# Tuning a helical minibinder against a Prevotella nucleotidyltransferase domain

A surface that mixes acidic side chains, hydrophobic groups and exposed backbone poses an awkward chemical problem. Covering its nonpolar parts is favorable, but any polar group buried along with them loses its water and needs a new partner. This site, on a nucleotidyltransferase domain-containing protein from Prevotella, spreads such a mixture across helix, strand and loop.

Target sequence: MEARLYGSEARGDARPDSDIDLLILVDQPTVTGKDEDAIFAPLYQLELQSGVIINPLIIPKSQWGANVSPFYINVENEGVVL

The binder has 75 residues and meets the site with its first and third helices.

Starting design: MRRRVENMARFVKFLLRMLKEKGVDPEELEFFREEFRALRRAFAAIPDDDDEGLEIIREEFKELKRELRDLLRAQ

A model of the two together, with the target as the first chain:
């Protein structure tokens, strides 16, 4: 499993109250609700502790880059691998 | 765009479950569940090619998420 920042935090132009946009690439070819809950739970705890908003986008790694879209290009160019 | 909205909506649903587990007033929980259902109905009505509409509904789900997070932090 791999995580990357994108959006304003990745560009370095985030305001102090900006959301954290997080791309999560999972190894399995499909994502179940149980898989999502396992990802959401630790993020929820971080939101409670820190007061920031975290916006996860969960995509199977095998699907990332299958379509070359403006969004894909932007994340590949500016995203920060964590 | 549609996947980003779907992921936001699923996180909101997750937070509603957390509120239930914390024993929030059932009337208050139902208020937020109704709001979530209304947003899902609005989302379902947005065509795939309406990028502005999808961004607006994503922001609305995000606002609901923020409200639920604030309530959870107050528990």
């Amino acid at each position: 499993m791999e995580a990357r920042l994108y959006g304003s935090e990745a560009r370095g132009d985030a305001r102090p109250d900006s959301d954290i946009d997080l791309l999560i690439l999972v190894d399995q070819p499909t994502v179940t609700g149980k898989d999502e809950d396992a990802i959401f739970a630790p993020l929820y705890q971080l939101e409670l502790q820190s007061g920031v908003i975290i916006n996860p986008l969960i995509i199977p790694k095998s699907q990332w880059g299958a379509n070359v879209s403006p969004f894909y290009i932007n994340v590949e160019n500016e995203g920060v691998v964590l | 765009m549609r996947r980003r909205v779907e992921n936001m909506a699923r996180f909101v649903k997750f937070l509603l479950r957390m509120l239930k587990e914390k024993g929030v007033d059932p009337e208050e929980l139902e208020f937020f569940r109704e709001e979530f259902r209304a947003l899902r109905r609005a989302f379902a009505a947005i065509p795939d090619d309406d990028d502005e509409g999808l961004e607006i509904i994503r922001e609305e789900f995000k606002e609901l998420k923020r409200e639920l997070r604030d309530l959870l932090r107050a528990q």

All structures and binding changes here come from a computational model that evaluates predicted interfaces; none is measured. Each trial makes one or more replacements in the reference, the best binder so far, which at first is the starting design.

## Trial 1: position 34

Replacing E with A at position 34 leaves predicted binding about the same. This helix 2 residue has no lasting contact with the target in either form, which probably explains why its charge is dispensable. The starting design remains the reference.

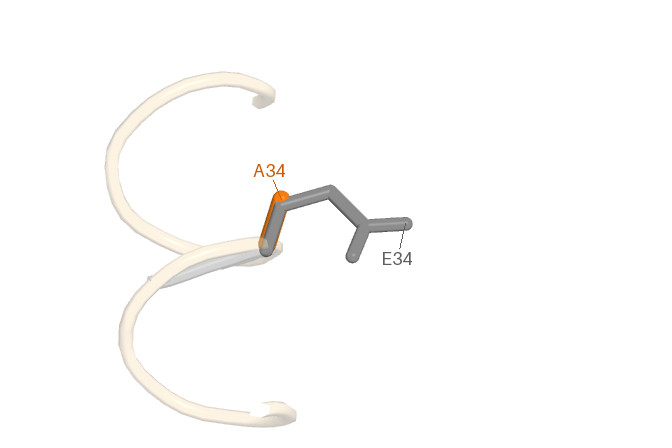
E to A at position 34, with the old side chain gray and the new one orange; target residues, blue in close-ups, are too distant to appear. Dashes in these pictures mark polar contacts in a single prediction; the text follows the consensus of the predictions, so the two can differ.

## Trial 2: positions 3, 4 and 65

With R to I at position 3, R to E at position 4 and K to Y at position 65, predicted binding is far weaker. In the reference, both helix 1 arginines lie against target L57, and R3 also touches target I59 and hydrogen-bonds to Q63. On helix 3, K65 forms a salt bridge with target E47 and a hydrogen bond to the I54 backbone.

The variant cannot be placed reliably on the target. Losing positive charge beside an acidic surface is a plausible cause, but no single replacement can be blamed. None is kept.

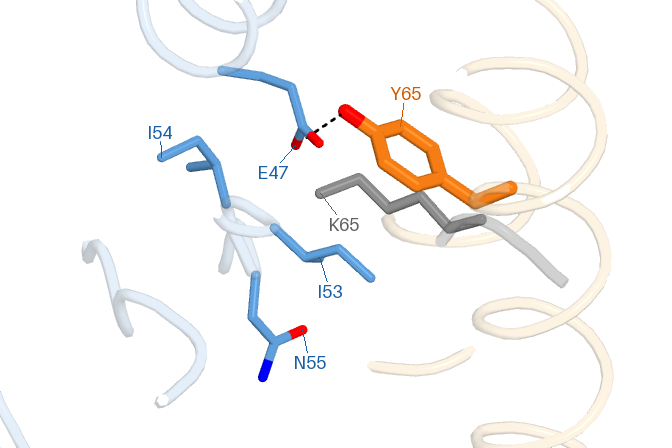
K to Y at position 65, with target E47, I53, I54 and N55.

## Trial 3: position 7

N to Q at position 7 improves the modelled interface. On helix 1, N7 touches target L57 and hydrogen-bonds to the I58 backbone. Glutamine keeps that bond, rests against I58 instead and adds a hydrogen bond to target E36. Its extra methylene seems to supply useful reach, even though binder R3 loses contact with target L57 and I59, and binder R10 with target F40. This design becomes the reference.

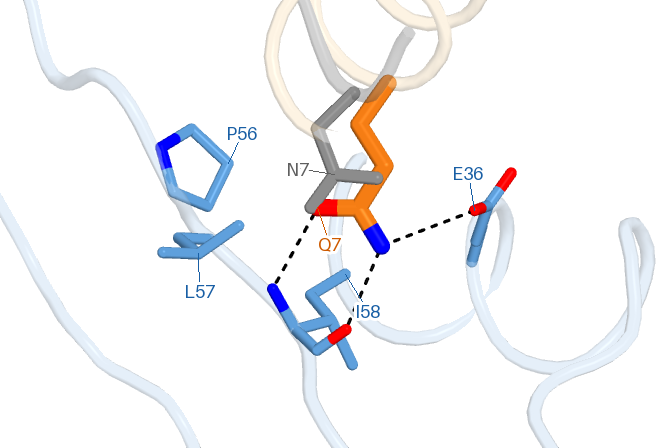
N to Q at position 7, with target E36, P56, L57 and I58.

## Trial 4: positions 11 and 18

A variant with F to V at position 11 and M to R at position 18 is predicted to bind more weakly. Both helix 1 positions keep their target partners: F40 and P56 for position 11, and Y44 for position 18. The contacts therefore do not explain the decline. Valine may fill the space less well than a phenyl ring, but its effect is not separated from the arginine's. The reference stands.

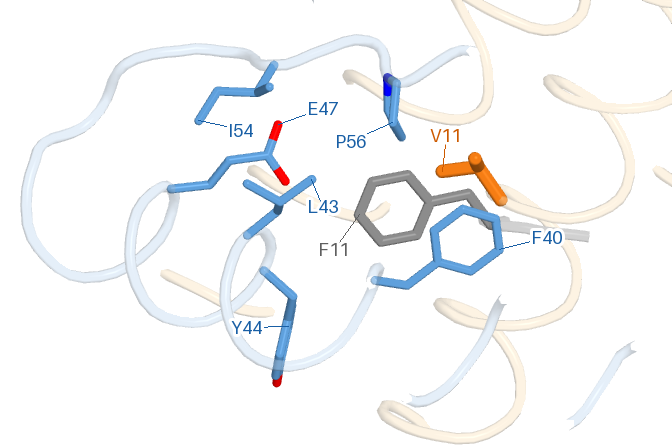
F to V at position 11, with target residues including F40, Y44 and P56.

## Trial 5: positions 66 and 72

R to N at position 66 comes with L to Y at position 72, and the modelled interface deteriorates sharply. In the reference's helix 3, R66 pairs with target D19 and leans on I53, while L72 touches target Y44. The variant has no dependable binding geometry. Asparagine cannot form the salt bridge, and tyrosine may crowd Y44; either or both could be responsible. Both are dropped.

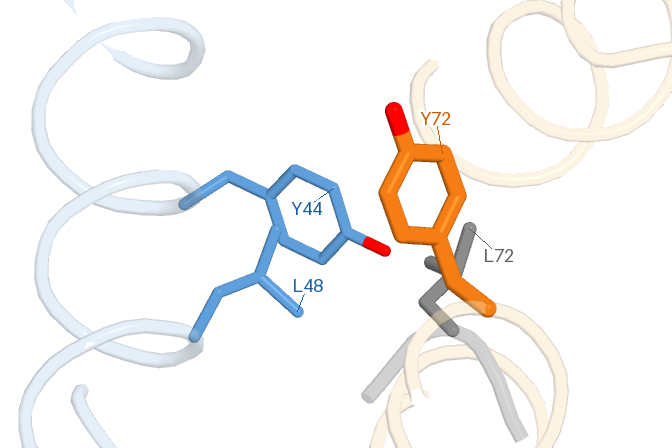
L to Y at position 72, with target Y44 and L48.

## Trial 6: positions 5, 18 and 20

The combination of V to A at position 5, M to K at position 18 and K to D at position 20 has a neutral predicted effect. All are on helix 1, but positions 5 and 20 do not consistently touch the target. Binder K18 lies against target Y44 as methionine does, probably through the hydrocarbon part of its side chain. The reference is unchanged.

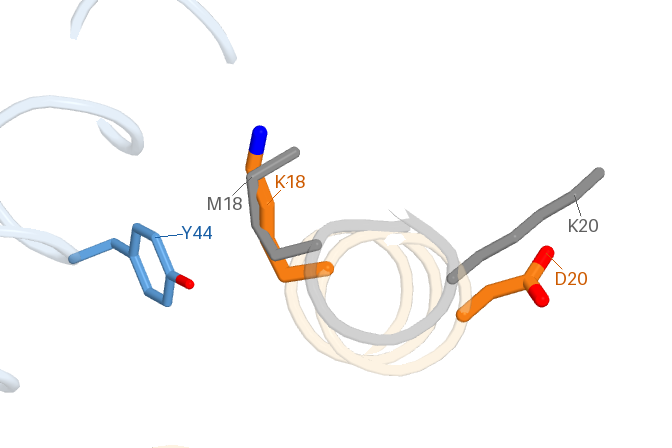
M to K at position 18 and K to D at position 20, with target Y44.

## Trial 7: position 28

After E to D at position 28, predicted binding holds steady. The replacement shortens a helix 2 side chain while keeping its charge, and neither version engages the target. Binder Q7 picks up contact with target L57 without evident benefit, and the replacement is not adopted.

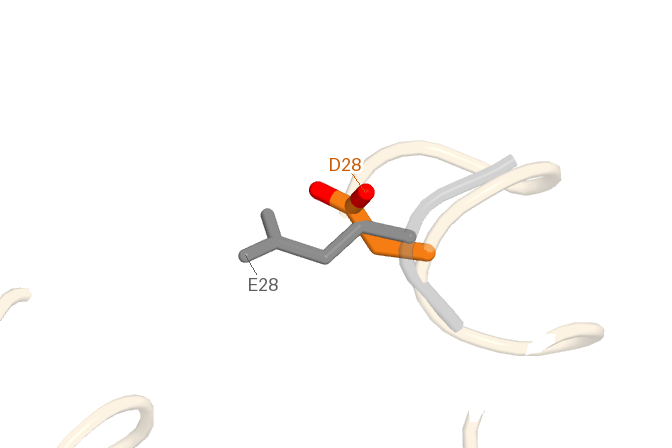
E to D at position 28, with no target residue near enough to draw.

## Trial 8: position 14

F to V at position 14 has a strongly negative predicted effect. From helix 1, the phenyl ring covers target F40, A41 and Y44, whereas valine reaches only Y44. The salt bridge from binder R17 to target D37 also disappears, as do the contacts of binder R69 with the target V52 backbone and binder L72 with target Y44.

New contacts at binder Q7, F11 and K65 do not compensate. The broad ring probably both buries this face of the target helix and seats the neighboring side chains. F14 stays.

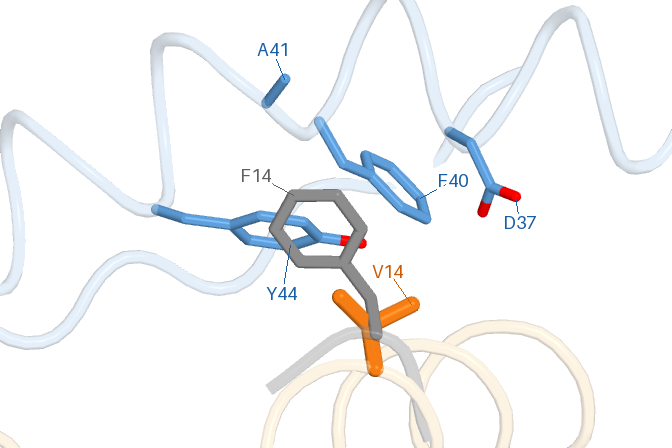
F to V at position 14, with target D37, F40, A41 and Y44.

## Trial 9: positions 11, 14 and 73

This trial makes F to A at position 11, F to R at position 14 and R to S at position 73. Predicted binding is much weaker. The reference's two rings share target F40, with F11 also touching P56 and F14 touching A41 and Y44. On helix 3, R73 meets target L48 and G51 and hydrogen-bonds to the L48 backbone.

No trustworthy arrangement of the complex emerges. The loss of aromatic surface is consistent with trial 8, though each replacement's share is unknown. The variant is set aside.

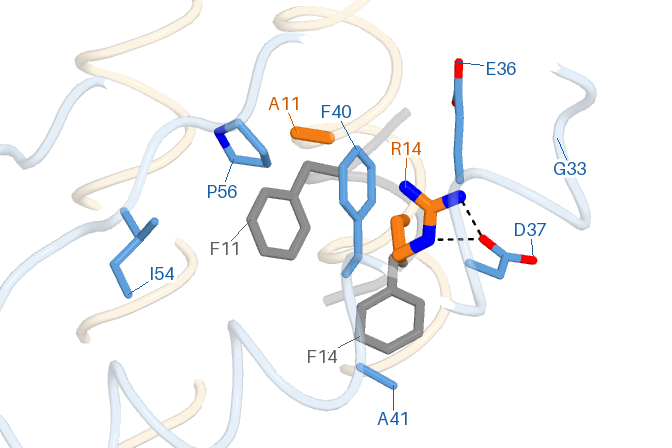
F to R at position 14 and F to A at position 11, with target residues including D37, F40, A41 and P56.

## Trial 10: position 15

L to F at position 15 makes no appreciable difference to predicted binding. Either side chain reaches from helix 1 to target Y44. Binder F14 gains contact with target D37, and binder L72 with target L48, so additional contacts need not mean a better interface. The reference keeps its leucine.

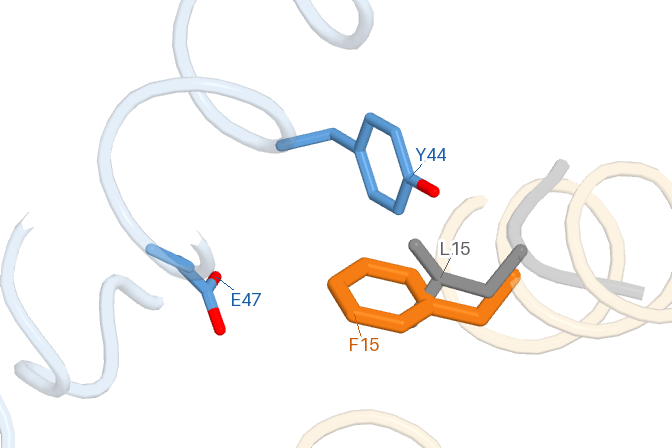
L to F at position 15, with target Y44 and E47.

## Trial 11: positions 8, 15 and 62

With M to Q at position 8, L to F at position 15 and K to V at position 62, the design is predicted to bind more tightly. Binder F15 now touches target E47 as well as Y44, and binder F11 extends to target L43 and Y44. On helix 1, Q8 only grazes target N55, which methionine lies against. On helix 3, V62 gives up lysine's salt bridge to target D19 and merely brushes D19, I53 and N55.

Closer seating of the rings may outweigh these losses. However, F15 alone is neutral and the other replacements are not isolated, so the gain belongs to the set. All three enter the reference.

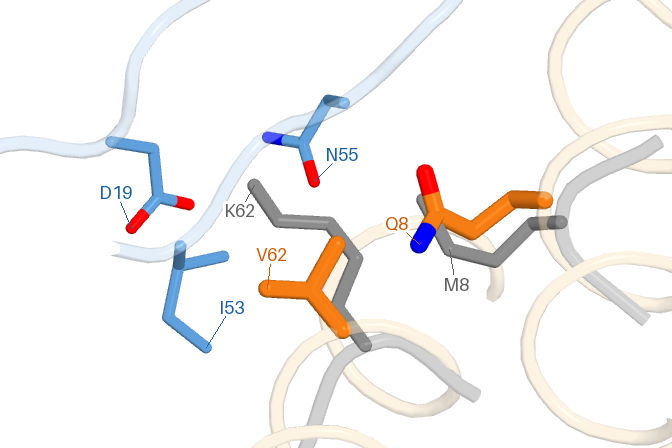
K to V at position 62 and M to Q at position 8, with target D19, I53 and N55.

## Trial 12: positions 7 and 28

Q to V at position 7, together with E to D at position 28, has a positive predicted effect. Valine forfeits glutamine's hydrogen bonds to target E36 and the I58 backbone, but nestles among target F40, P56, L57 and I58. Binder F11 also gains contact with target E47.

Position 28 still lies outside the interface, and its replacement is neutral in trial 7, so nonpolar burial at position 7 is the likelier cause. Both replacements are carried forward.

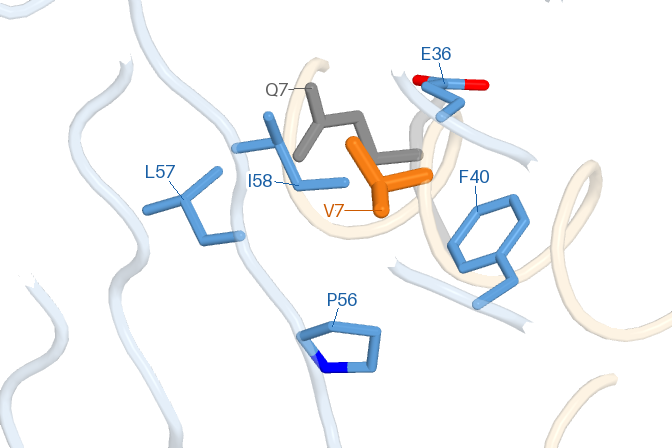
Q to V at position 7, with target E36, F40, P56, L57 and I58.

## Trial 13: positions 7 and 18

When V to Q at position 7 is paired with M to K at position 18, the modelled interface deteriorates. Glutamine recovers its hydrogen bonds but lacks valine's contacts with target F40, P56 and L57. Binder K18 still touches target Y44, as in the neutral trial 6. This suggests that the hydrogen bonds do not repay the lost hydrophobic contact. The reference retains V7 and M18.

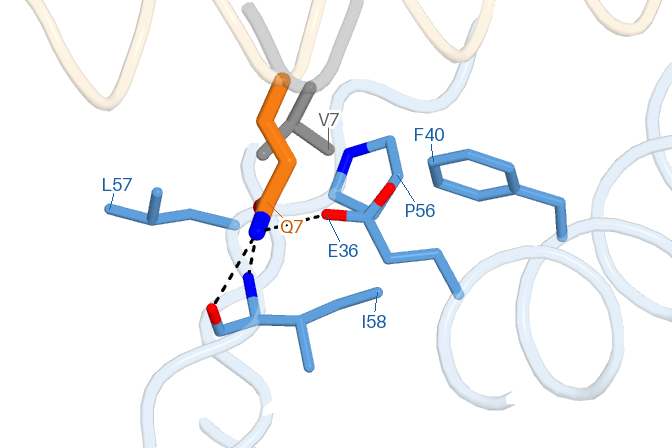
V to Q at position 7, with target E36, F40, P56, L57 and I58.

## Trial 14: positions 14 and 17

F to Y at position 14 and R to M at position 17 give a design predicted to bind far more weakly. In the reference, F14 spans target D37, F40, A41 and Y44, and R17, a turn along helix 1, forms a salt bridge with D37. The variant's placement is too uncertain to assign contacts. Methionine removes the charge pair, and tyrosine may bury an unpartnered hydroxyl, but this trial cannot separate the two. Neither is kept.

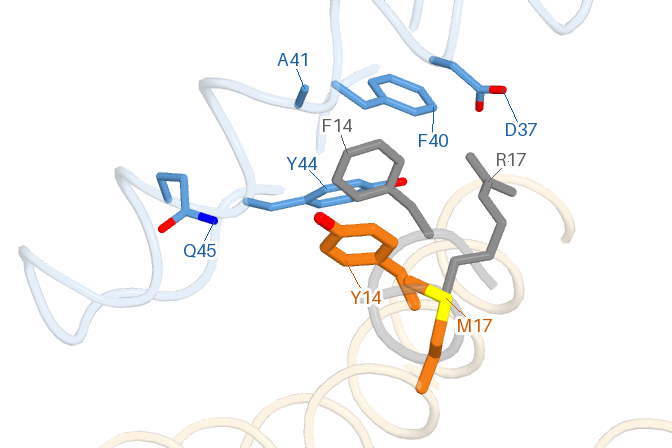
F to Y at position 14 and R to M at position 17, with target D37, F40, A41, Y44 and Q45.

## Trial 15: position 18

On its own, M to K at position 18 leaves the modelled interface about as good as before. Both flexible side chains rest on target Y44, and no other contacts shift. Since trial 13 starts from the same reference, its decline can be attributed to position 7. M18 remains.

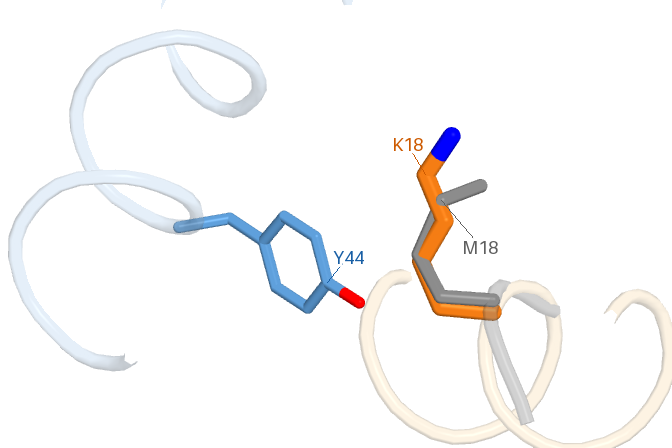
M to K at position 18, with target Y44.

## Trial 16: position 7

With V to Y at position 7, predicted binding is stronger. Tyrosine lacks valine's contacts with target F40 and P56, but lies against E36, L57 and I58 and hydrogen-bonds to E36 and the I58 backbone. Binder R4 also regains contact with target F71. The ring and hydroxyl appear to combine nonpolar coverage, as valine offers, with glutamine's polar partnerships. Y7 joins the reference.

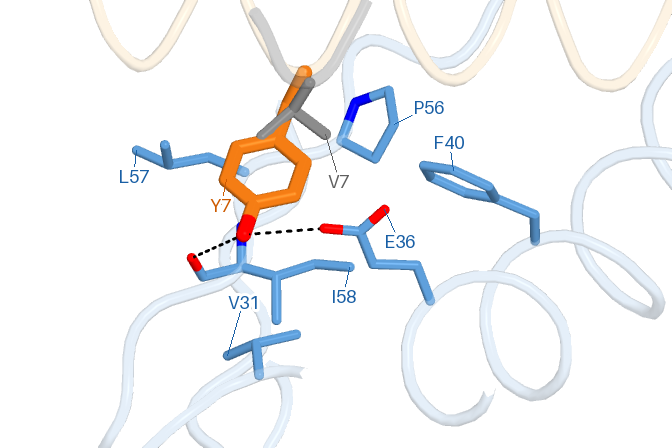
V to Y at position 7, with target V31, E36, F40, P56, L57 and I58.

## Trial 17: position 17

For R to Y at position 17, the predicted effect is large and negative. Arginine's salt bridge to target D37 vanishes, and tyrosine finds no stable partner. Contacts also change at the start of helix 1: binder R3 leaves target L57 and Q63 for a salt bridge with E36, and binder R4 loses target F71. The charge pair at position 17 may therefore help align the whole helix. R17 is retained.

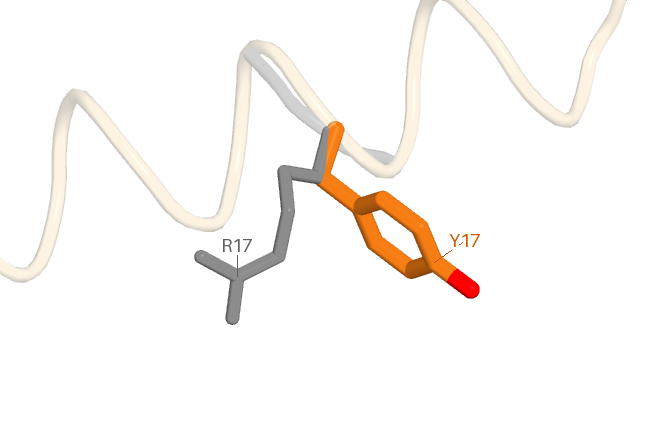
R to Y at position 17, with the old binder superimposed on the new pose and no target residue close enough to draw.

## The final design

The best design comes from trial 16 and is predicted to bind far more tightly than the start, with a confidently modelled interface. It differs from the start in carrying Y7, Q8, F15, D28 and V62.

Final sequence: MRRRVEYQARFVKFFLRMLKEKGVDPEDLEFFREEFRALRRAFAAIPDDDDEGLEIIREEFVELKRELRDLLRAQ

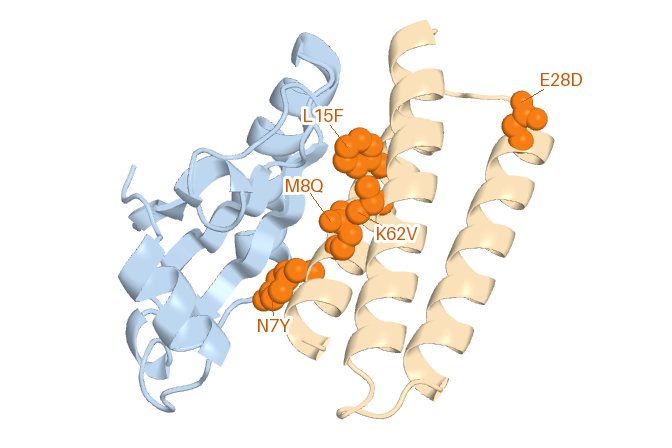
The final complex, with the target pale blue, the binder pale orange and side chains that differ from the start as orange spheres.

## What this target wants from a binder

The predictions favor an aromatic face on helix 1, with binder F11, F14 and F15 covering the region around target F40 and Y44. The evidence is clearest for F14. F11 is replaced only in combinations, and leucine does about as well at position 15 when compared directly. At position 7, tyrosine fares best, followed by valine, glutamine and asparagine, suggesting a preference for nonpolar bulk that can also hydrogen-bond to target E36 and the I58 backbone.

Around this core, the predictions favor long, positive side chains, most clearly binder R17 opposite target D37. Binder R10, K65 and R66 pair with target E36, E47 and D19, respectively, while binder R69 and R73 bond to target backbone, though none of these is tested alone. Not every salt bridge is needed, since binder K62 is lost in a favorable combination.

Position 18 accepts methionine or lysine, and the replacements tried on helix 2 matter little. The predictions argue against shrinking the central rings, removing the charge at position 17, or changing several interface residues at once in ways that strip the polar contacts of binder R3, K65 or R66.